# An antibody Fv against a DUF982 protein from Frigidibacter

How does an antibody grip a surface that is greasy in the middle and charged at the edge? On this DUF982 domain-containing protein from Frigidibacter, a helix exposes Leu53, Phe54, Ile56 and Thr57. Glu47 and Arg50 lie at one end, and at the other a loop offers bare backbone for hydrogen bonding.

The target: MADWIKAVRLADDHGGRGILSVRGPVQAEVLMSSDRWPGVEGQKMSEARRLNLFAITGLVADEVARNAFVAAAREGGLRIIES

The starting Fv: VH: QVQLQESGPGLVKPSETLSLTCTVSGGSIIGRFGPLGWIRQPPGKGLEWIGSILYGGIIMYNPSLKSRVTISVDTSKNQFSLKMNSMTAADTAVYYCARVTIKLIEIGGTLRLEMKNYWGQGTLVTVSS VL: QSALTQPPSVSGAPGQRVAISCTGSSADNGAGYRFHWYQQLPRTAPKLLIYGNNKRASGVPDRFSGSQSGTSASLVITGLQPEDEADYFCQSLDEPEDALVFGTGTKVTVL

Structure prediction before any mutation:
């Protein structure tokens, strides 16, 4: 399973939830397609879903998918926790 | 085990609509991480991607064909389909359906992804008056 | 500009090494985009040979290998066998067009 070297950690400051740790494109897609994903799908989320699939299937590097997921999370109003 | 089979007419008149169906056996068409696709190959020429169905209902189309192509899935019949409007002689080709599946495999206690691809045998579609 | 260019043909004697290039003309760098390779034996459907630049599909012999440098990819066949005589196609994502693109194809001839 291809995991990112550095997980993406997310906080939903308005949802009252804890920190989510996303370690790869499979987890990212599961999260983006879930009830927990905030907001309406925008341009960054659409791009992230496509690029994460292509990372899963081998046409895109894992870090390209990670960067797209980070952009989608910011578009959705989630805060990225740097560590 | 997993097999794909194209079905539909082998002869289509100019300006008519091509309708092809791919039936999947030996495995479910339902899968989050396995794209379904249509590819064609004119006789003696190379491969041209027509379009793919991705998870979540996302569909991608070849931009040069997008205006006249529709791809759909029927999970209850384990099938996916291609419709292509306004056929011309340039659309004469072998049409393939294809699928990629991704399976988790344990090797020595380590989980790995195994990617397998499956293609139908192809069906020749001739556009002729 | 989104075409993947391959040589039309390459040839080699049994046991020799052949290499097939696949070159993109896209403005996108090749650092984040990877290549698949397909083998198409005469009168058969294509089959996946190499994915993600350098991973062999199940059942593919280790004499097949792939690599990438920039926007160019290479498939190498060592120890060429008569059964390797086929057409070979690369594939990548054309991100500006949001499309999957096949290369022009290379016929490998075993002398």
């Amino acid at each position: 399973m291809a995991d990112w070297i550095k997980a993406v950690r997310l906080a939903d400051d308005h949802g009252g939830r804890g920190i989510l740790s996303v370690r790869g494109p499979v987890q990212a897609e599961v999260l983006m397609s879930s009830d927990r994903w905030p907001g309406v799908e925008g341009q960054k989320m659409s791009e992230a879903r496509r690029l994460n699939l292509f990372a899963i299937t081998g046409l895109v590097a894992d870090e390209v998918a990670r960067n797209a997921f980070v952009a989608a999370a910011r578009e959705g109003g989630l805060r990225i926790i740097e560590s | 085990q997993v097999q794909l089979q194209e079905s539909g007419p082998g002869l289509v008149k100019p300006s008519e609509t091509l309708s092809l169906t791919c039936t999947v056996s030996g495995g479910s068409i339902i899968g989050r991480f396995g794209p379904l696709g249509w590819i064609r190959q004119p006789p003696g020429k190379g491969l041209e991607w027509i379009g793919s169905i991705l998870y979540g209902g996302i569909i991608m189309y070849n931009p040069s064909l997008k205006s006249r192509v529709t791809i759909s899935v029927d999970t209850s019949k384990n099938q996916f389909s291609l419709k292509m409007n306004s056929m011309t002689a340039a659309d004469t080709a072998v049409y393939y359906c294809a699928r990629v599946t991704i399976k988790l495999i344990e090797i020595g206690g380590t989980l790995r992804l195994e990617m397998k691809n499956y293609w139908g045998q192809g069906t020749l579609v001739t556009v002729s008056s | 500009q989104s075409a993947l260019t391959q040589p039309p043909s390459v040839s080699g004697a049994p046991g020799q090494r052949v290499a097939i290039s696949c070159t993109g003309s896209s403005a996108d760098n090749g650092a984040g985009y990877r290549f698949h390779w397909y083998q198409q034996l005469p009168r058969t459907a294509p089959k996946l040979l190499i994915y993600g630049n350098n991973k062999r599909a199940s059942g593919v012999p280790d004499r097949f290998s792939g690599s990438q440098s920039g926007t160019s990819a290479s498939l190498v066949i060592t120890g060429l066998q008569p059964e390797d005589e086929a057409d070979y196609f690369c594939q990548s994502l054309d991100e500006p067009e949001d499309a999957l693109v096949f290369g022009t194809g290379t016929k490998v001839t075993v002398l």

Numbering runs sequentially along each chain; binder residues are marked VH or VL, and unmarked residues are the target's. Nothing here is measured: the structures are predictions, and each outcome comes from comparing how the predicted interfaces score. Each candidate is judged against the parent sequence, the best design so far.

## The helix and its adjoining loop

We begin with VH Leu54Asn + VH Tyr55Asn + VL Leu100Ser, and predicted affinity is far lower. In the parent, both VH residues cover Leu53, the tyrosine also reaches Glu29, and VL Leu100 rests against Phe54. With small polar replacements, the model cannot place the antibody reliably. Lost hydrophobic cover is a likely cause, though we cannot divide the blame.

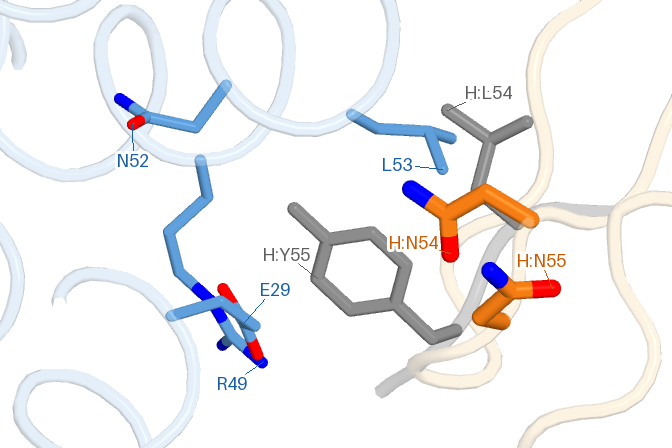
VH Leu54Asn and VH Tyr55Asn overlaid on the parent pose near Glu29 and Leu53, with old side chains gray, new ones orange and target residues blue. Throughout, dashed lines are the polar contacts of just the one model drawn; the text goes by what most predictions agree on, which may be fewer bonds.

VH Ile102Gly + VL Arg34Gln + VL Asp98Ala is far inferior by the score. Originally, VH Ile102 contacts Ile56, VL Arg34 pairs backbones with Leu59 and lies against Ala61, and VL Asp98 forms a salt bridge with Arg50. Three separate footholds change together, and no dependable pose emerges to show which matters.

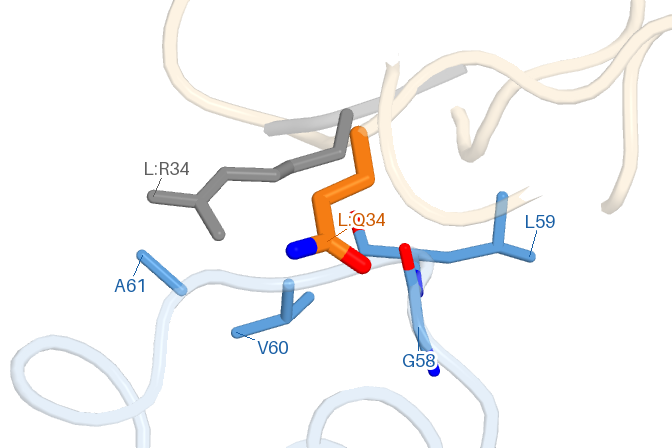
VL Arg34Gln overlaid on the parent pose beside Gly58, Leu59, Val60 and Ala61.

## The rim of the interface

With VH Leu113Gly, predicted affinity is essentially unchanged. This CDR-H3 leucine touches Met1, and glycine gives that up. VL Leu100 also leaves Phe54, while contacts appear with Val26, Glu29 and Leu53. The hold on the target's N-terminus seems dispensable.

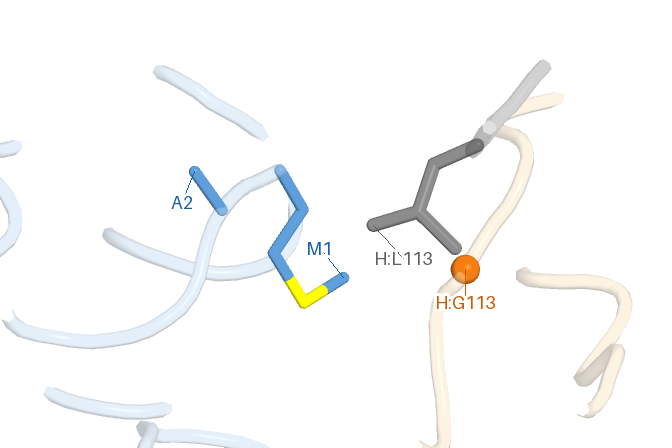
VH Leu113Gly near Met1 and Ala2.

VH Arg32Tyr likewise scores level with the parent. The CDR-H1 arginine hydrogen-bonds to Ser33, whereas tyrosine finds no lasting partner, and VH Phe33 slips off Glu29. An exposed hydrogen bond competes with water, which may explain why losing it costs so little.

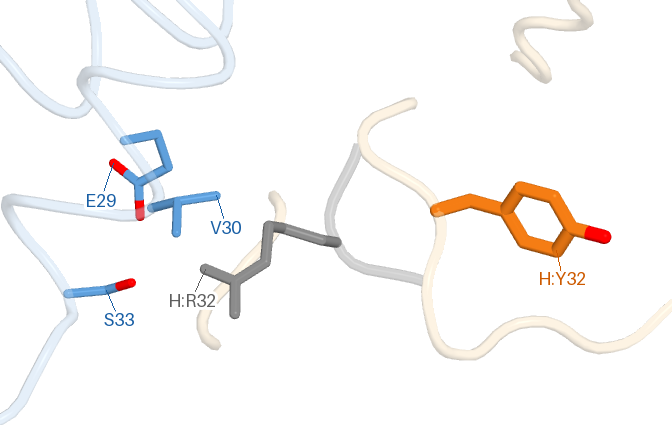
VH Arg32Tyr near Glu29, Val30 and Ser33.

For VH Ile59Thr, predicted affinity is higher. Neither residue at this CDR-H2 position engages the target consistently, and the only addition is VH Arg32 settling against Glu29. The contacts do not really explain the gain, but this candidate becomes the parent sequence.

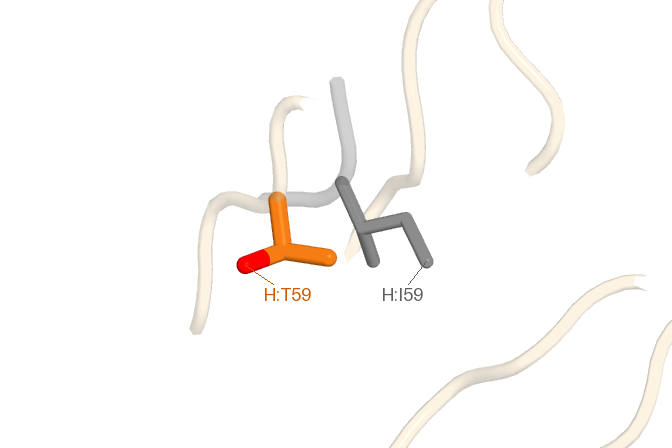
VH Ile59Thr, with no target residue close enough to draw.

## The target loop and the CDR-H1 contacts

VL Arg34Leu + VL Leu93Thr gives far lower predicted affinity. The arginine lies along Leu59 and Ala61, and the CDR-L3 leucine meets Phe54; after mutation, the complex has no reliable arrangement. Threonine offers the aromatic ring less nonpolar surface, but the change at the loop could equally be responsible.

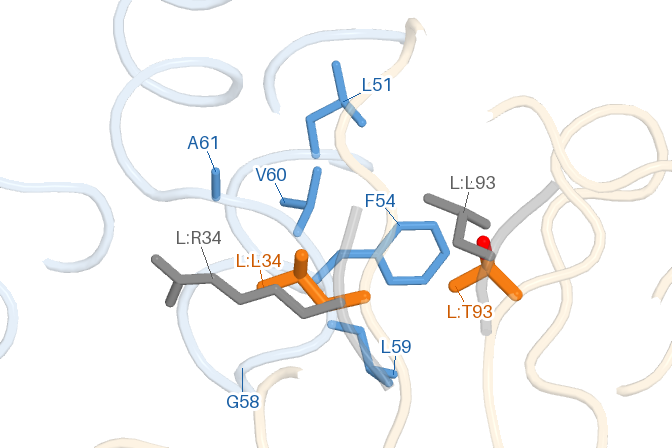
VL Arg34Leu and VL Leu93Thr near Phe54, Leu59 and Ala61.

VH Arg32Met + VH Phe33Thr + VL Gly32Ala is inferior by the score. Methionine keeps the Glu29 contact without the Ser33 hydrogen bond, and alanine preserves the backbone bond to Ala61. Threonine, however, loses everything the phenylalanine touches: Val26, Glu29 and Ile56. Since the Ser33 bond has already looked expendable, the missing ring is my main suspect.

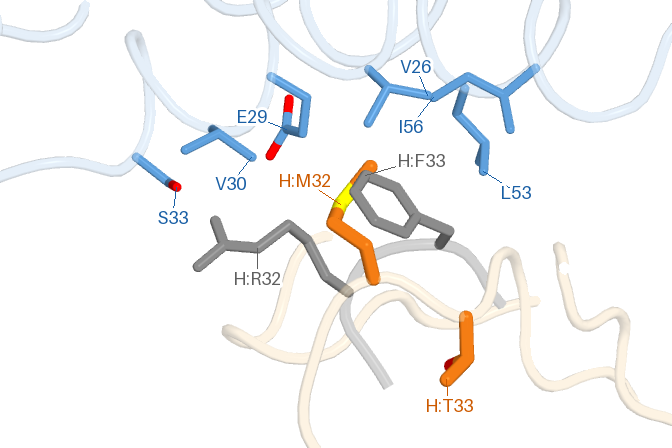
VH Arg32Met and VH Phe33Thr near Val26, Glu29, Ser33 and Ile56.

Predicted affinity is lower for VH Met60Val + VL Gly32Tyr + VL Arg34Tyr. Both tyrosines retain their backbone bonds to the loop, and VL Tyr32 adds contacts with Ala61, Glu63 and Val64. The shorter valine keeps Phe54 but loses Arg50. The pose also shifts, and although VH Pro35 and VH Leu54 gain contacts, VH Phe33 leaves Glu29 and Ile56. Added bulk at one edge may be paid for at the other.

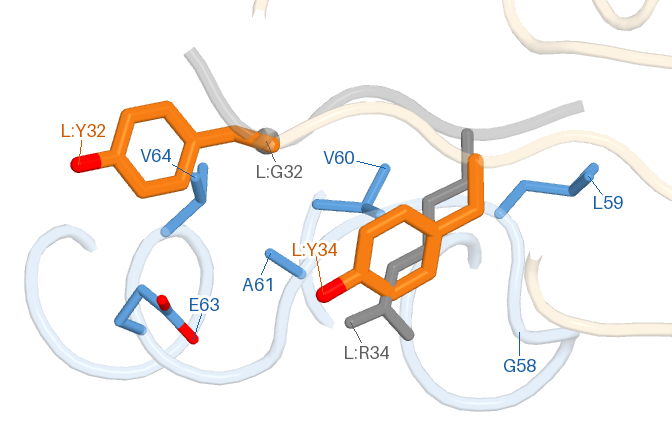
VL Gly32Tyr and VL Arg34Tyr near Leu59, Ala61, Glu63 and Val64.

By the score, VH Val100Tyr + VL Gly52Tyr is far inferior. The valine only grazes Thr57, as the glycine does Gly58, and with two tyrosines the model finds no convincing docking. Perhaps one or both sites lack room for a ring: a light contact need not mean an empty pocket.

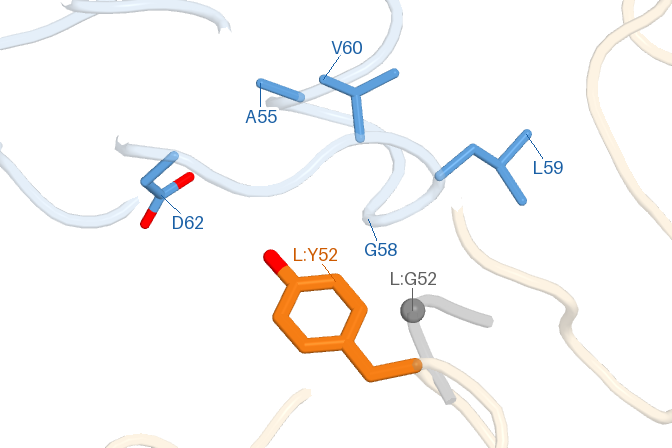
VL Gly52Tyr near Ala55, Gly58, Leu59 and Asp62.

VH Gly34Asn leaves predicted affinity about where it is. Neither residue holds on to the target at this CDR-H1 position. Elsewhere, VH Tyr55 reaches Arg49 and VH Ile102 reaches Thr57, without evident benefit, so the parent sequence still carries only VH Ile59Thr.

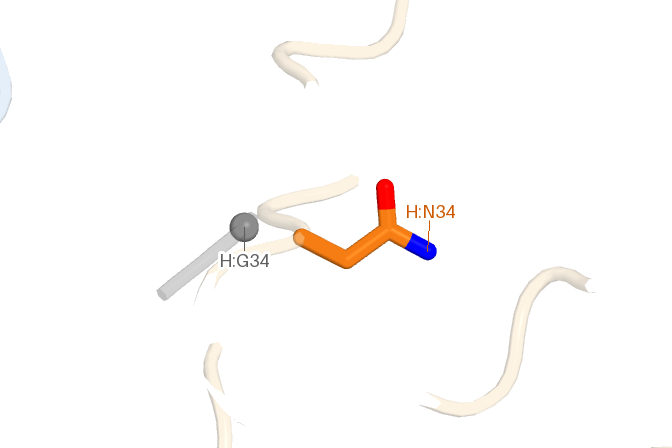
VH Gly34Asn, with no target residue within drawing range.

## From Arg50 along the helix, and out to the rim

On its own, VH Leu54Asn lowers predicted affinity. Leucine sits against Leu53, which asparagine merely brushes. VH Tyr55 gains a hydrogen bond to Glu29, but VH Ile58 and VH Met60 lose Arg50, and VL Leu100 loses Phe54. Here one mutation is isolated, and it suggests that a nonpolar partner for Leu53 helps seat its neighbours too.

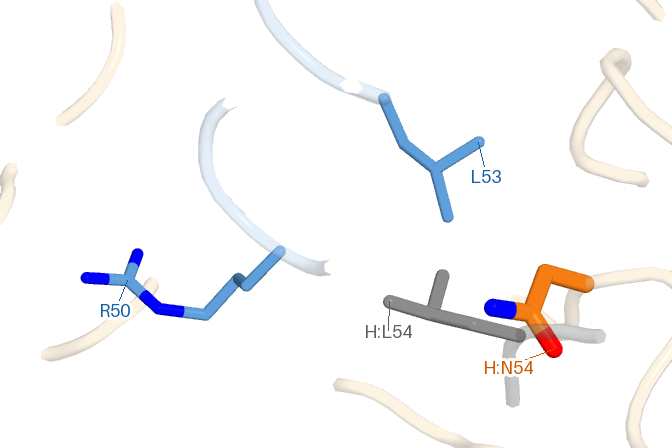
VH Leu54Asn beside Arg50 and Leu53.

VH Met60Asp + VL Asp98Asn is superior by the score. The salt bridge to Arg50 changes chains: VH Asp60 now supplies it, giving up methionine's contact with Phe54, while VL Asn98 and VL Glu97 hydrogen-bond to Arg50 through their backbones. VL Leu93 gains Leu59, and VL Glu95 is no longer close to the like-charged Glu47, though the Ser33 bond and a Val60 contact disappear. The carboxylate may simply be better placed on VH. Both mutations enter the parent sequence, their separate effects unknown.

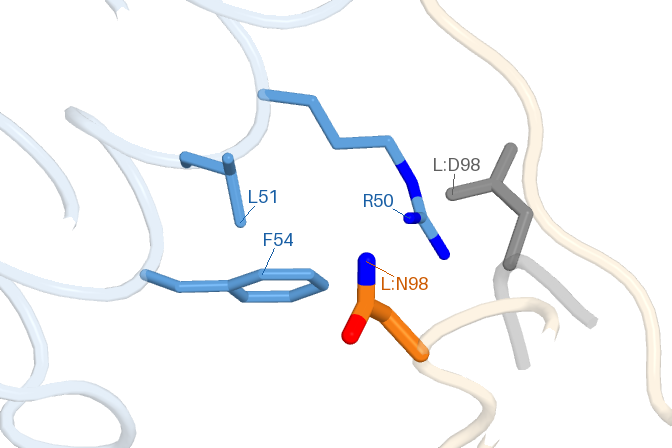
VL Asp98Asn near Arg50, Leu51 and Phe54.

With VL Ser92Asp + VL Leu93Glu, predicted affinity is far lower. The serine skims Leu59, and the leucine spans Phe54 and Leu59. The acidic pair yields no trustworthy pose, plausibly because carboxylates would have to shed water against a hydrophobic patch with no charge to compensate.

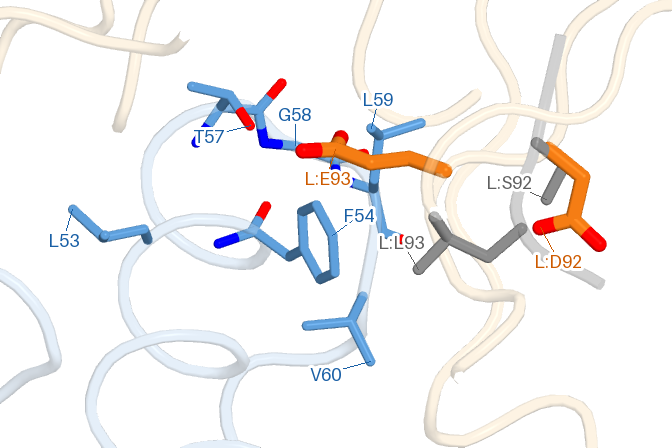
VL Ser92Asp and VL Leu93Glu overlaid on the parent pose near Phe54, Thr57 and Leu59.

Predicted affinity is higher for VH Pro35Tyr + VH Ile58Arg + VH Glu106Tyr. Where proline hardly reaches Thr57, VH Tyr35 covers Leu53, Phe54 and Thr57. VH Arg58 trades isoleucine's contact with Arg49 for hydrogen bonds to the side chain and backbone of Ser46 and a salt bridge with Glu47, despite lying against the like-charged Arg50. VH position 106 stays off the target before and after. Contacts with Thr57 and Val60 grow elsewhere, while the two VL backbone bonds to Arg50 go. Broader hydrophobic cover and polar pairing could both contribute, and all three mutations are carried forward.

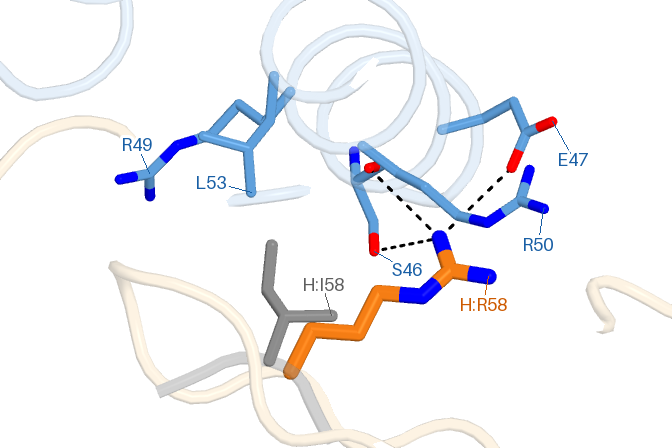
VH Ile58Arg near Ser46, Glu47, Arg49 and Arg50.

VH Leu111Glu makes no appreciable difference to the score. The CDR-H3 leucine has no persistent contact, and glutamate only brushes Met1. The charge probably stays in solvent, and the parent sequence stands.

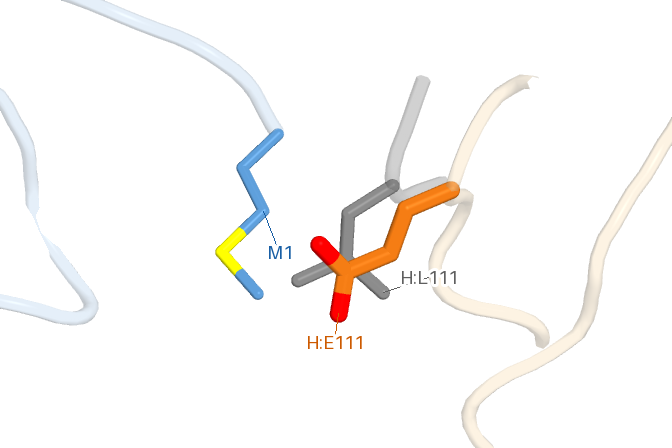
VH Leu111Glu near Met1.

## The interface as a whole

The best design combines VH Pro35Tyr + VH Ile58Arg + VH Ile59Thr + VH Met60Asp + VH Glu106Tyr + VL Asp98Asn. Its predicted affinity is far higher than at the start, although confidence in the modelled interface is only moderate.

Its sequence: VH: QVQLQESGPGLVKPSETLSLTCTVSGGSIIGRFGYLGWIRQPPGKGLEWIGSILYGGRTDYNPSLKSRVTISVDTSKNQFSLKMNSMTAADTAVYYCARVTIKLIYIGGTLRLEMKNYWGQGTLVTVSS VL: QSALTQPPSVSGAPGQRVAISCTGSSADNGAGYRFHWYQQLPRTAPKLLIYGNNKRASGVPDRFSGSQSGTSASLVITGLQPEDEADYFCQSLDEPENALVFGTGTKVTVL

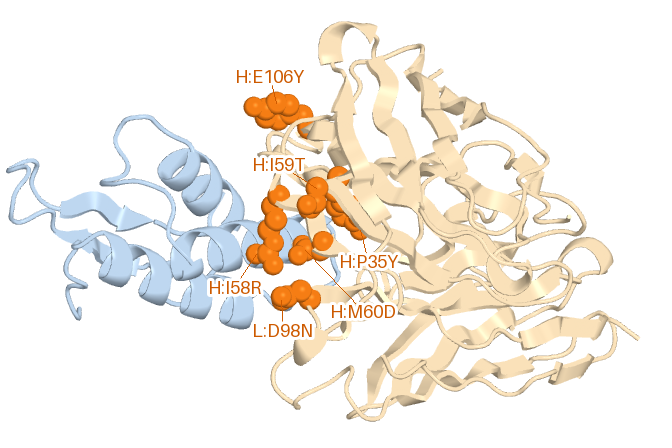
The final complex, with the target pale blue, the binder pale orange and side chains that differ from the start as orange spheres.

What does this target want? The predictions favor nonpolar cover along the helix: leucine at VH 54 for Leu53, aromatic rings at VH 33 and VH 35, and aliphatic side chains at VH 102, VL 93 and VL 100 for Ile56, Thr57 and Phe54. Only VH 54 is tested alone; the others are inferred from combinations.

At the charged end, they favor aspartate at VH 60 facing Arg50, alongside asparagine at VL 98, and arginine at VH 58 facing Ser46 and Glu47. Along the loop, VL Gly32, VL Arg34 and VL His36 bond to the target's backbone, and every candidate replacing that arginine scores lower, always with other mutations present. The contacts with Met1 and Ser33 appear optional.

The changes to avoid, by these predictions, are small polar residues over the hydrophobic helix, paired acids beside Phe54 and Leu59, and bulky rings placed together at VH 100 and VL 52.